Editing a nanobody against the ribosomal silencing factor RsfS

The starting design was a 124-residue nanobody modelled against RsfS from Halobacteroidaceae. Its CDR3 loop lay across the target's beta sheet, its CDR2 met a loop near the C-terminus, and its framework rested against a helix. All structures and binding effects here were predicted by computer, with nothing measured.

Target sequence: MELGDVETNKLAKKIASAAAKKAEDLLVLDMREITTLADYFIICSGSSTPHVRAILNAIGDDLEEEVRPVRKEGTDNNRWIVLDYADVIVHIFHQEEREHYNLEKLWGDAKEVSWQDL

Starting nanobody: QVQLVESVGGLVQPGDSLRLSCAASGPFSSSYVMAWFRQVPGKEREFVSHISSRGRTFYADSVEGRFTISRDSAKRTVYLQMNTLAPEDTAAYYCAAVDLELAIAFPGLEQFSWGQGTLVTVSS

A model of the two together, with the target as the first chain:
């Protein structure tokens, strides 16, 4: 196990922990055999656009002093937000968007990770 | 760069079956999803079925048990077998694909490649 893997696992755990404070239907997916874009996806939902925004802010507040995302997308309407922490990518869905397009299964080939064990 | 071409749809009677196909051309990685969506005029496009690169299948509740998605990975073709068709299944059917190597780090369905659509009409 390389030092970078330990730091990535700690980052994924920290982000998942922050998201879990407010988010619904949290999933952490091991993407390393699926794509080269990231090691982990963190997928979660809010039941309303203010709820989606609250999840975004909770993650940002918890991580602000340690690491910042390299990119944020989707904050104009808060229906599908992407937070790019390089090795970890966070998807915050409005629940309706997730259900309508069956987005939770888009990555159905990835293995779910128990993020508490990272 | 990925292009999707759907088969011709049709006009059928309630209870009939119809099979759609969609052929993909252009570069994909080994990690991609192919899907079928449908759209009734005046409504948003809705999910019907998708199949992963590993062959795992998923269905909307409204079609589960009646529709079957399958693929021929050698020909890069996905199929939708539609059984027990009802007037409520009347729609334009769209093939879609997403390459998981390139997509999903960006929000929105713009990351999907879409076919031009094919009309299926179930008379009432």
């Amino acid at each position: 196990m390389e030092l970078g893997d330990v730091e990535t696992n700690k980052l994924a755990k920290k982000i998942a922990s922050a998201a879990a404070k407010k988010a619904e239907d949290l999933l952490v997916l091991d993407m390393r055999e699926i794509t080269t874009l990231a090691d982990y996806f963190i997928i979660c939902s809010g039941s309303s656009t203010p709820h989606v925004r609250a999840i975004l802010n909770a993650i940002g507040d918890d991580l602000e002093e340690e690491v910042r995302p390299v990119r944020k997308e989707g904050t104009d309407n808060n229906r599908w937000i992407v937070l790019d922490y390089a090795d970890v990518i966070v998807h915050i869905f409005h629940q309706e968007e997730r259900e309508h397009y069956n987005l939770e299964k888009l990555w159905g080939d990835a293995k779910e990770v128990s993020w508490q064990d990272l | 760069q990925v292009q999707l071409v759907e088969s011709v749809g049709g006009l059928v009677q309630p209870g009939d079956s119809l099979r759609l196909s969609c052929a993909a051309s252009g570069p994909f990685s080994s990690s991609y999803v192919m899907a079928w969506f449908r759209q009734v005029p005046g409504k948003e496009r809705e999910f019907v079925s998708h199949i992963s690169s590993r062959g795992r299948t998923f269905y909307a509740d409204s079609v589960e048990g009646r529709f079957t998605i399958s693929r021929d990975s050698a020909k890069r073709t996905v199929y939708l077998q539609m059984n027990t068709l009802a007037p409520e299944d009347t729609a334009a059917y769209y093939c879609a694909a997403v390459d998981l190597e390139l997509a999903i780090a960006f929000p929105g369905l713009e990351q999907f490649s879409w076919g031009q659509g094919t009309l299926v009409t179930v008379s009432s």

Residues are numbered sequentially along each chain, without an antibody numbering scheme. Each variant was made from the best design so far, called the working design.

The first edit was leucine 100 to serine, in CDR3, where the leucine packed against the target's Trp107. The variant was predicted to be a worse binder than the working design. It had no reliable pose, but a small polar serine would probably cover the tryptophan ring poorly.

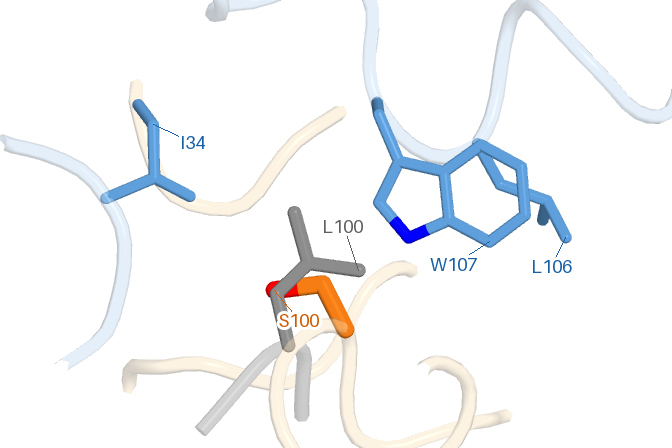
Leucine 100 to serine near Ile34, Leu106 and Trp107, with the old side chain in gray, the new one in orange and target residues in blue. Dashes in these pictures mark polar contacts in a single prediction; the text counts only contacts that most of the models share.

Next came glutamate 101 to tryptophan, at a CDR3 position touching the target's Thr35. This variant was expected to be much the weaker binder. Its placement was uncertain, so it is only a guess that the bulky ring lacked room.

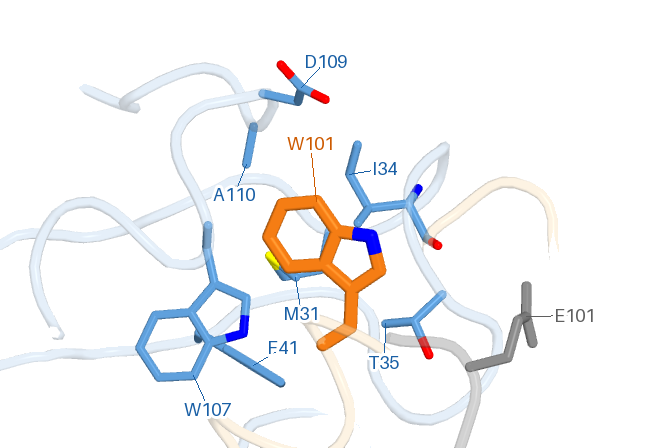
Glutamate 101 to tryptophan, laid onto the earlier pose, among target residues including Ile34, Thr35 and Trp107.

One variant paired arginine 54 to leucine in CDR2 with alanine 105 to tyrosine in CDR3. The arginine lay against the target's Asp109 and hydrogen-bonded to it through its backbone, while the alanine's backbone bonded to the target's Arg71. In the model this looked like a better binder, and it became the working design. Leu54 kept both Asp109 contacts, so neither required a positive charge. Tyr105 packed against the target's Leu37, Arg71 and Asp84, and the binder's Glu101 reached Leu37, although its Ile104 lost contacts with His91 and Trp107. The larger ring may have filled empty space, but neither edit was tested alone.

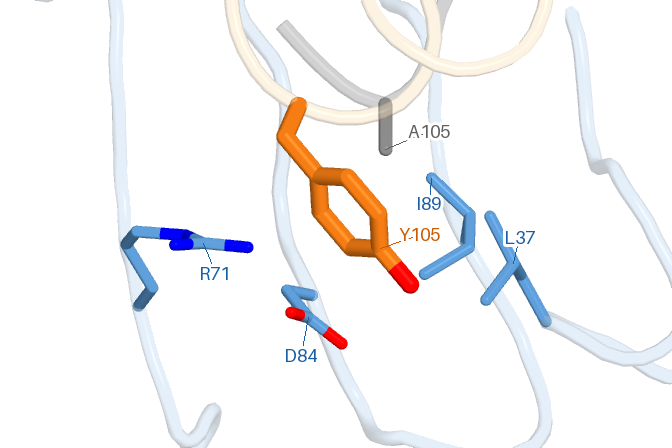
Alanine 105 to tyrosine, with the target's Leu37, Arg71, Asp84 and Ile89.

Serine 52 to aspartate altered a CDR2 residue that hydrogen-bonded to the target's Asp109. The edit shifted predicted binding sharply for the worse. No dependable pose emerged, but replacing a hydroxyl with a negative charge beside another aspartate would plausibly cause repulsion.

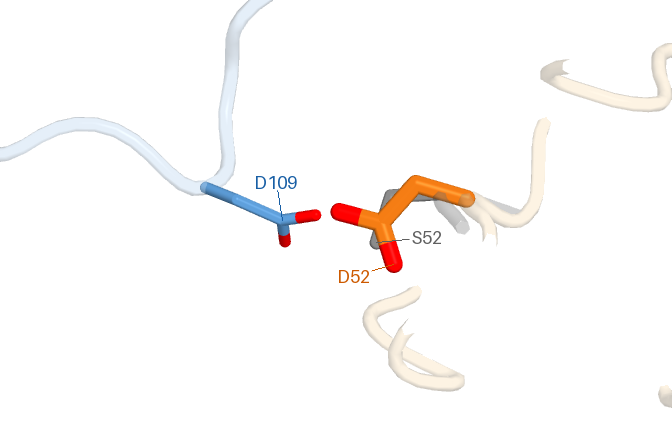
Serine 52 to aspartate, laid onto the earlier pose, beside the target's Asp109.

Arginine 56 to phenylalanine was then combined with isoleucine 104 to leucine. The CDR2 arginine bonded to the backbone of the target's Gly108, and the CDR3 isoleucine sat against Thr35, Leu37, Phe41 and Ile89. Computed binding strength seemed far lower than for the working design, and the complex could not be modelled with confidence. A phenylalanine side chain cannot donate that hydrogen bond, though this pair alone could not show which edit was responsible.

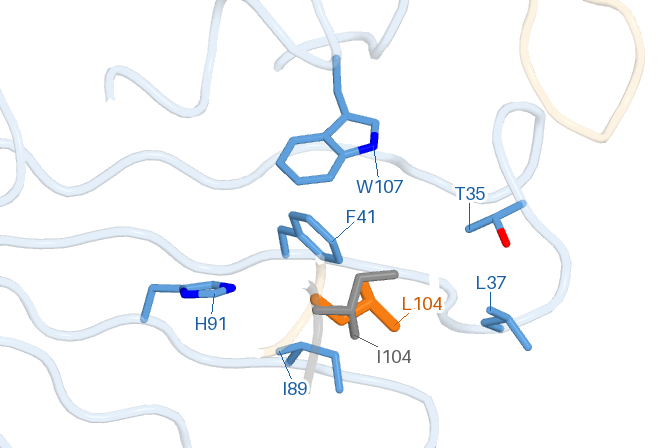
Isoleucine 104 to leucine among target residues including Thr35, Leu37, Phe41 and Ile89.

Another pairing was serine 53 to arginine in CDR2 and glycine 108 to serine in CDR3. The old residues only grazed the target's Asp109 and Trp80, respectively. The predicted verdict was probably a neutral change, and the working design stayed. Arg53 bonded to the backbone of the target's Ile34 and, through its own backbone, to Asp109, while Ser108 still just brushed Trp80. Either the new bonds added little or the edits offset each other.

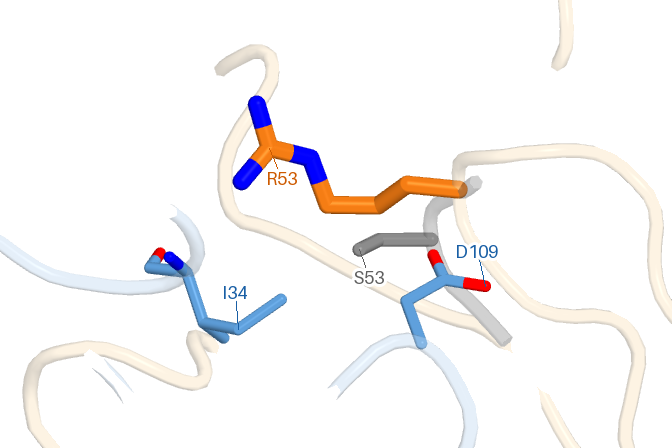
Serine 53 to arginine, with the target's Ile34 and Asp109.

Leucine 100 to phenylalanine and leucine 109 to glutamate followed, both in CDR3. The first leucine now touched the target's Leu106 and Trp107, and the second touched Tyr101. The variant was modelled as a worse binder, with no trustworthy pose. A charge on a hydrophobic contact could be costly, but the added ring was also a suspect.

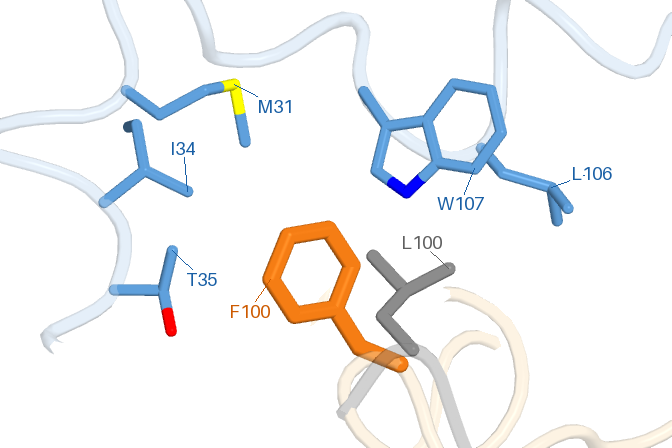
Leucine 100 to phenylalanine near target residues including Ile34, Leu106 and Trp107.

Phenylalanine 58 to methionine was tried together with leucine 100 to serine. The CDR2 ring rested on the target's Lys105 and Gly108, and the leucine on Leu106 and Trp107. This was predicted to be by far the weaker binder, and its position was unresolved. The serine had already fared poorly in the starting design, and losing a flat ring against the target's loop may have compounded that.

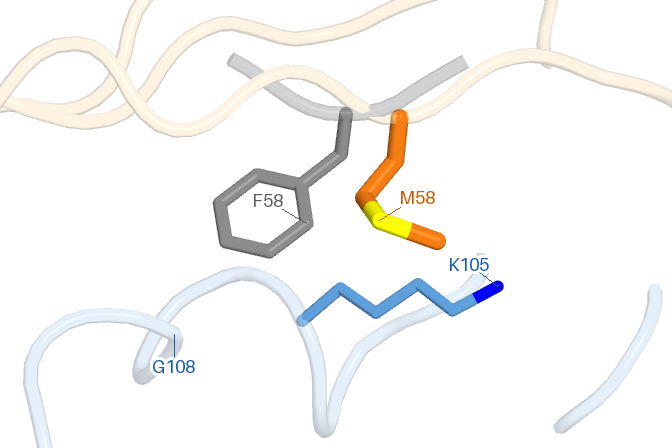
Phenylalanine 58 to methionine, with the target's Lys105 and Gly108.

Serine 53 to arginine was then made alone, again replacing a faint contact with the target's Asp109. It looked like a better binder in the prediction and was carried forward. Arg53 made the same bonds to Ile34 and Asp109 as before, while the binder's Tyr105 traded the target's Arg71 for Ile89. The long side chain probably helped by reaching backbone that serine could not, which suggests that glycine 108 to serine had cancelled the benefit earlier.

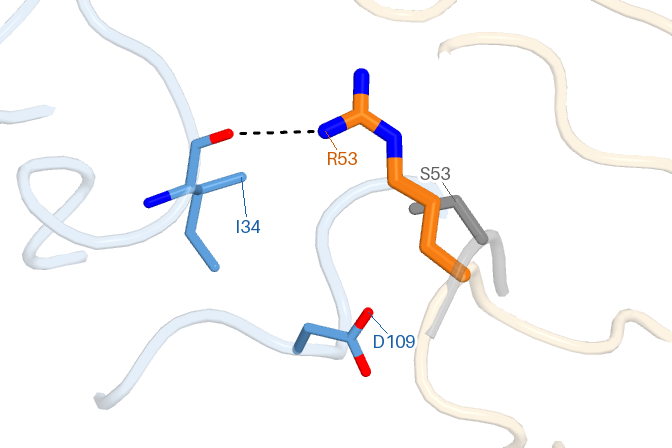
Serine 53 to arginine beside the target's Ile34 and Asp109.

Isoleucine 104 to valine and leucine 109 to serine shortened two CDR3 side chains. The isoleucine touched the target's Thr35, Leu37 and Phe41, and the leucine touched Tyr101. Together they moved computed binding unfavorably. Val104 met Phe41 and Ile89 but lost Thr35 and Leu37, while Ser109 stayed on Tyr101. The binder's His50 gained contacts with the target's Leu106, but its Leu100 and Phe47 lost Leu106 and Tyr101, respectively. Thinner hydrophobic packing was a likely cause, though the edits could not be separated.

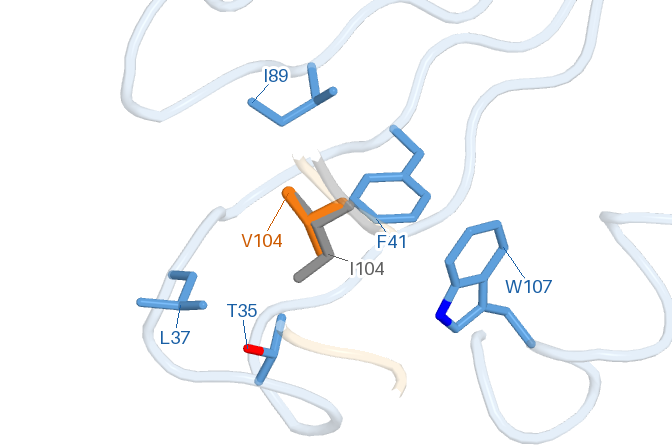
Isoleucine 104 to valine among the target's Thr35, Leu37, Phe41, Ile89 and Trp107.

Leucine 100 to phenylalanine returned by itself, at the contact with the target's Leu106 and Trp107. Predicted binding strength seemed about level with the working design, so the leucine stayed. The ring kept Trp107 and exchanged Leu106 for Ile34, and the binder's Arg56 swapped its Gly108 bond for a salt bridge with Asp109. Either large hydrophobic residue apparently served, pointing to leucine 109 to glutamate as the likelier problem in the earlier pair.

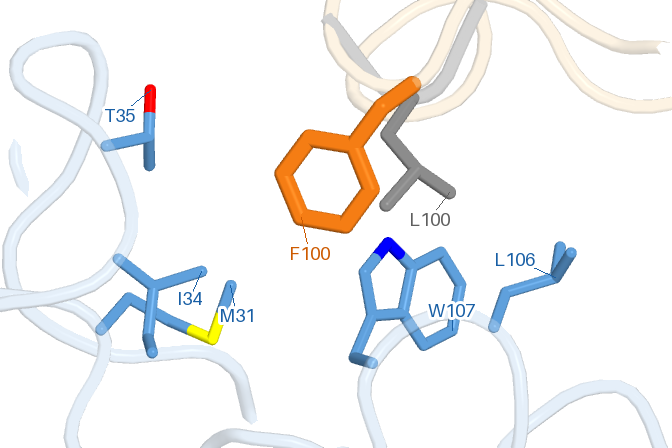
Leucine 100 to phenylalanine, with the target's Met31, Ile34, Thr35, Leu106 and Trp107.

Isoleucine 104 to tyrosine put a ring at the position facing the target's Thr35, Leu37 and Phe41. By prediction, this was probably a worse binder. Tyr104 packed against Met31, Thr35, Phe41 and Trp107, and its backbone bonded to His91, but it lost Leu37. The neighboring Tyr105 regained the target's Arg71 and left Asp84. These contacts did not readily explain the decline, though the ring may have been an awkward fit.

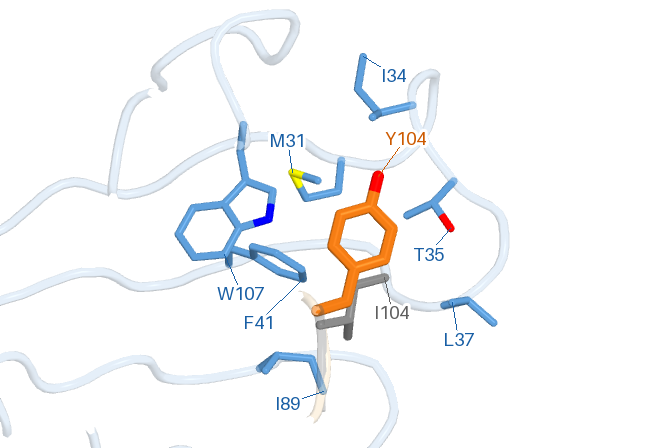
Isoleucine 104 to tyrosine among target residues including Met31, Thr35, Phe41 and Trp107.

Isoleucine 104 to leucine, now alone, changed the branching of that same side chain on Thr35, Leu37 and Phe41. The variant was predicted to be a better binder and became the working design. Leu104 held the target's Leu37 and Phe41 and added a bond from its backbone to Arg71. The binder's Ala103 reached Trp80, its His50 reached Leu106, and its Tyr105 settled on Arg71 while giving up Leu37 and Asp84. Leucine's shape seemingly seated the loop better. That made arginine 56 to phenylalanine the probable cause of the earlier pair's steep drop.

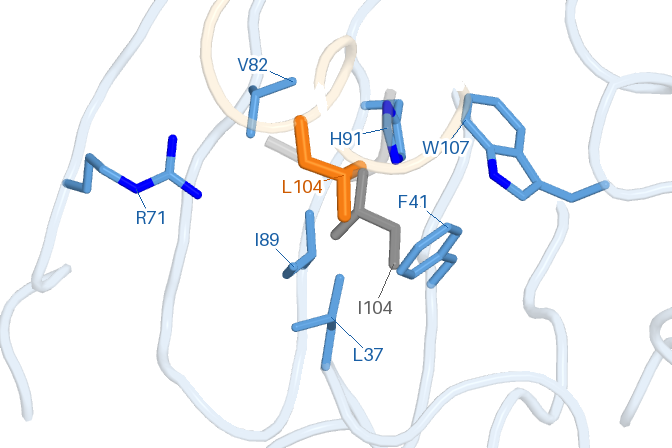
Isoleucine 104 to leucine among target residues including Leu37, Phe41 and Arg71.

Tyrosine 32 to leucine in CDR1 was paired with valine 98 to leucine in CDR3. The tyrosine had no lasting contact with the target, and the valine only skimmed its Leu106. This variant was computed to be the weaker binder by a wide margin. Neither leucine made a new contact, and the binder's Arg53 even regained its bond to the target's Ile34, so the interface offered no explanation.

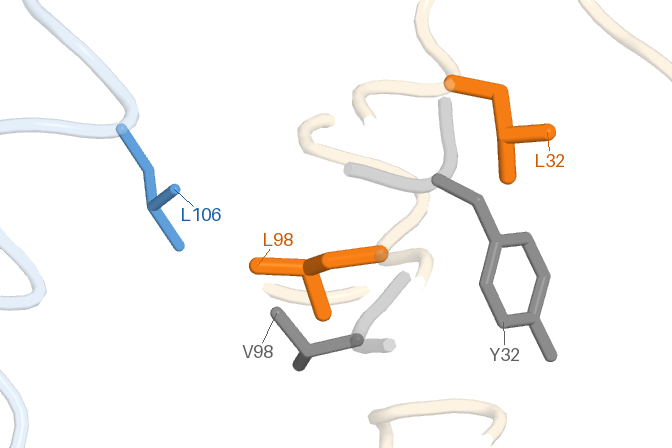
Valine 98 to leucine and tyrosine 32 to leucine, with the target's Leu106.

Tyrosine 32 to leucine was also tested alone, at that same position off the interface. It looked like a far worse binder in the model, so this edit could account for the preceding loss. Leu32 made no steady contact either, but other contacts shifted. The binder's Glu44 and His50 lost hydrogen bonds to the target's His100 and Lys105, its Phe47 and Tyr59 picked up Lys105, and its Ala103 moved from Trp80 to Trp107. The tyrosine may have supported the binding loops from within the nanobody.

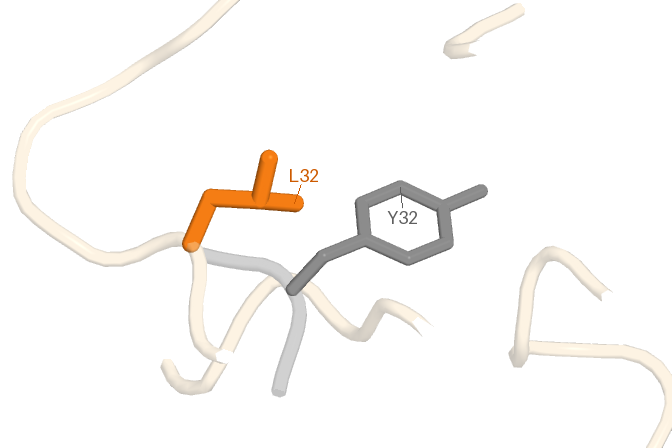
Tyrosine 32 to leucine, with no target residue close enough to be drawn.

The best design overall carried serine 53 to arginine, arginine 54 to leucine, isoleucine 104 to leucine and alanine 105 to tyrosine. It was predicted to bind far better than the start, with moderate confidence in the modelled interface.

Final nanobody: QVQLVESVGGLVQPGDSLRLSCAASGPFSSSYVMAWFRQVPGKEREFVSHISRLGRTFYADSVEGRFTISRDSAKRTVYLQMNTLAPEDTAAYYCAAVDLELALYFPGLEQFSWGQGTLVTVSS

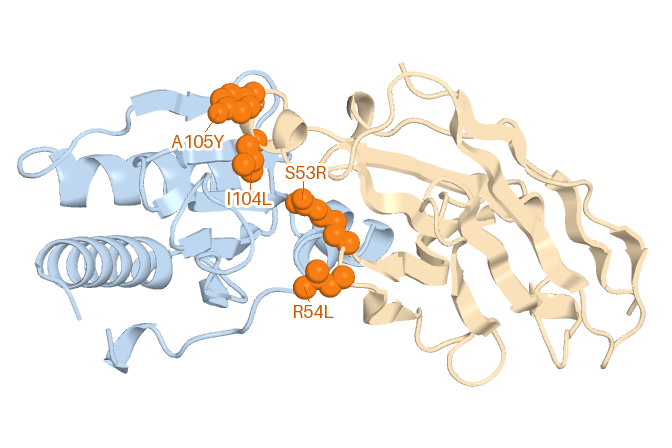
The final complex, with the target in pale blue, the binder in pale orange and side chains that differ from the start as orange spheres.

For this target, the predictions favored a largely hydrophobic CDR3. That meant leucine at binder position 104 against the target's Leu37 and Phe41, leucine or phenylalanine at 100 against Trp107, and probably leucine at 109, joining the framework aromatics on Tyr101. Tyr105, which ended up on the target's Arg71, was favored in combination with Leu54. In CDR2 they favored hydrogen bonding around the target's Gly108 and Asp109, supplied by Ser52, Arg53 and Arg56, with Phe58 lying alongside.

They argued against an acid at binder position 52, serine at 100, tryptophan at 101 and tyrosine at 104, and less directly against phenylalanine at 56 or a charge at 109. They also favored keeping the binder's Tyr32, even though it made no steady contact with the target.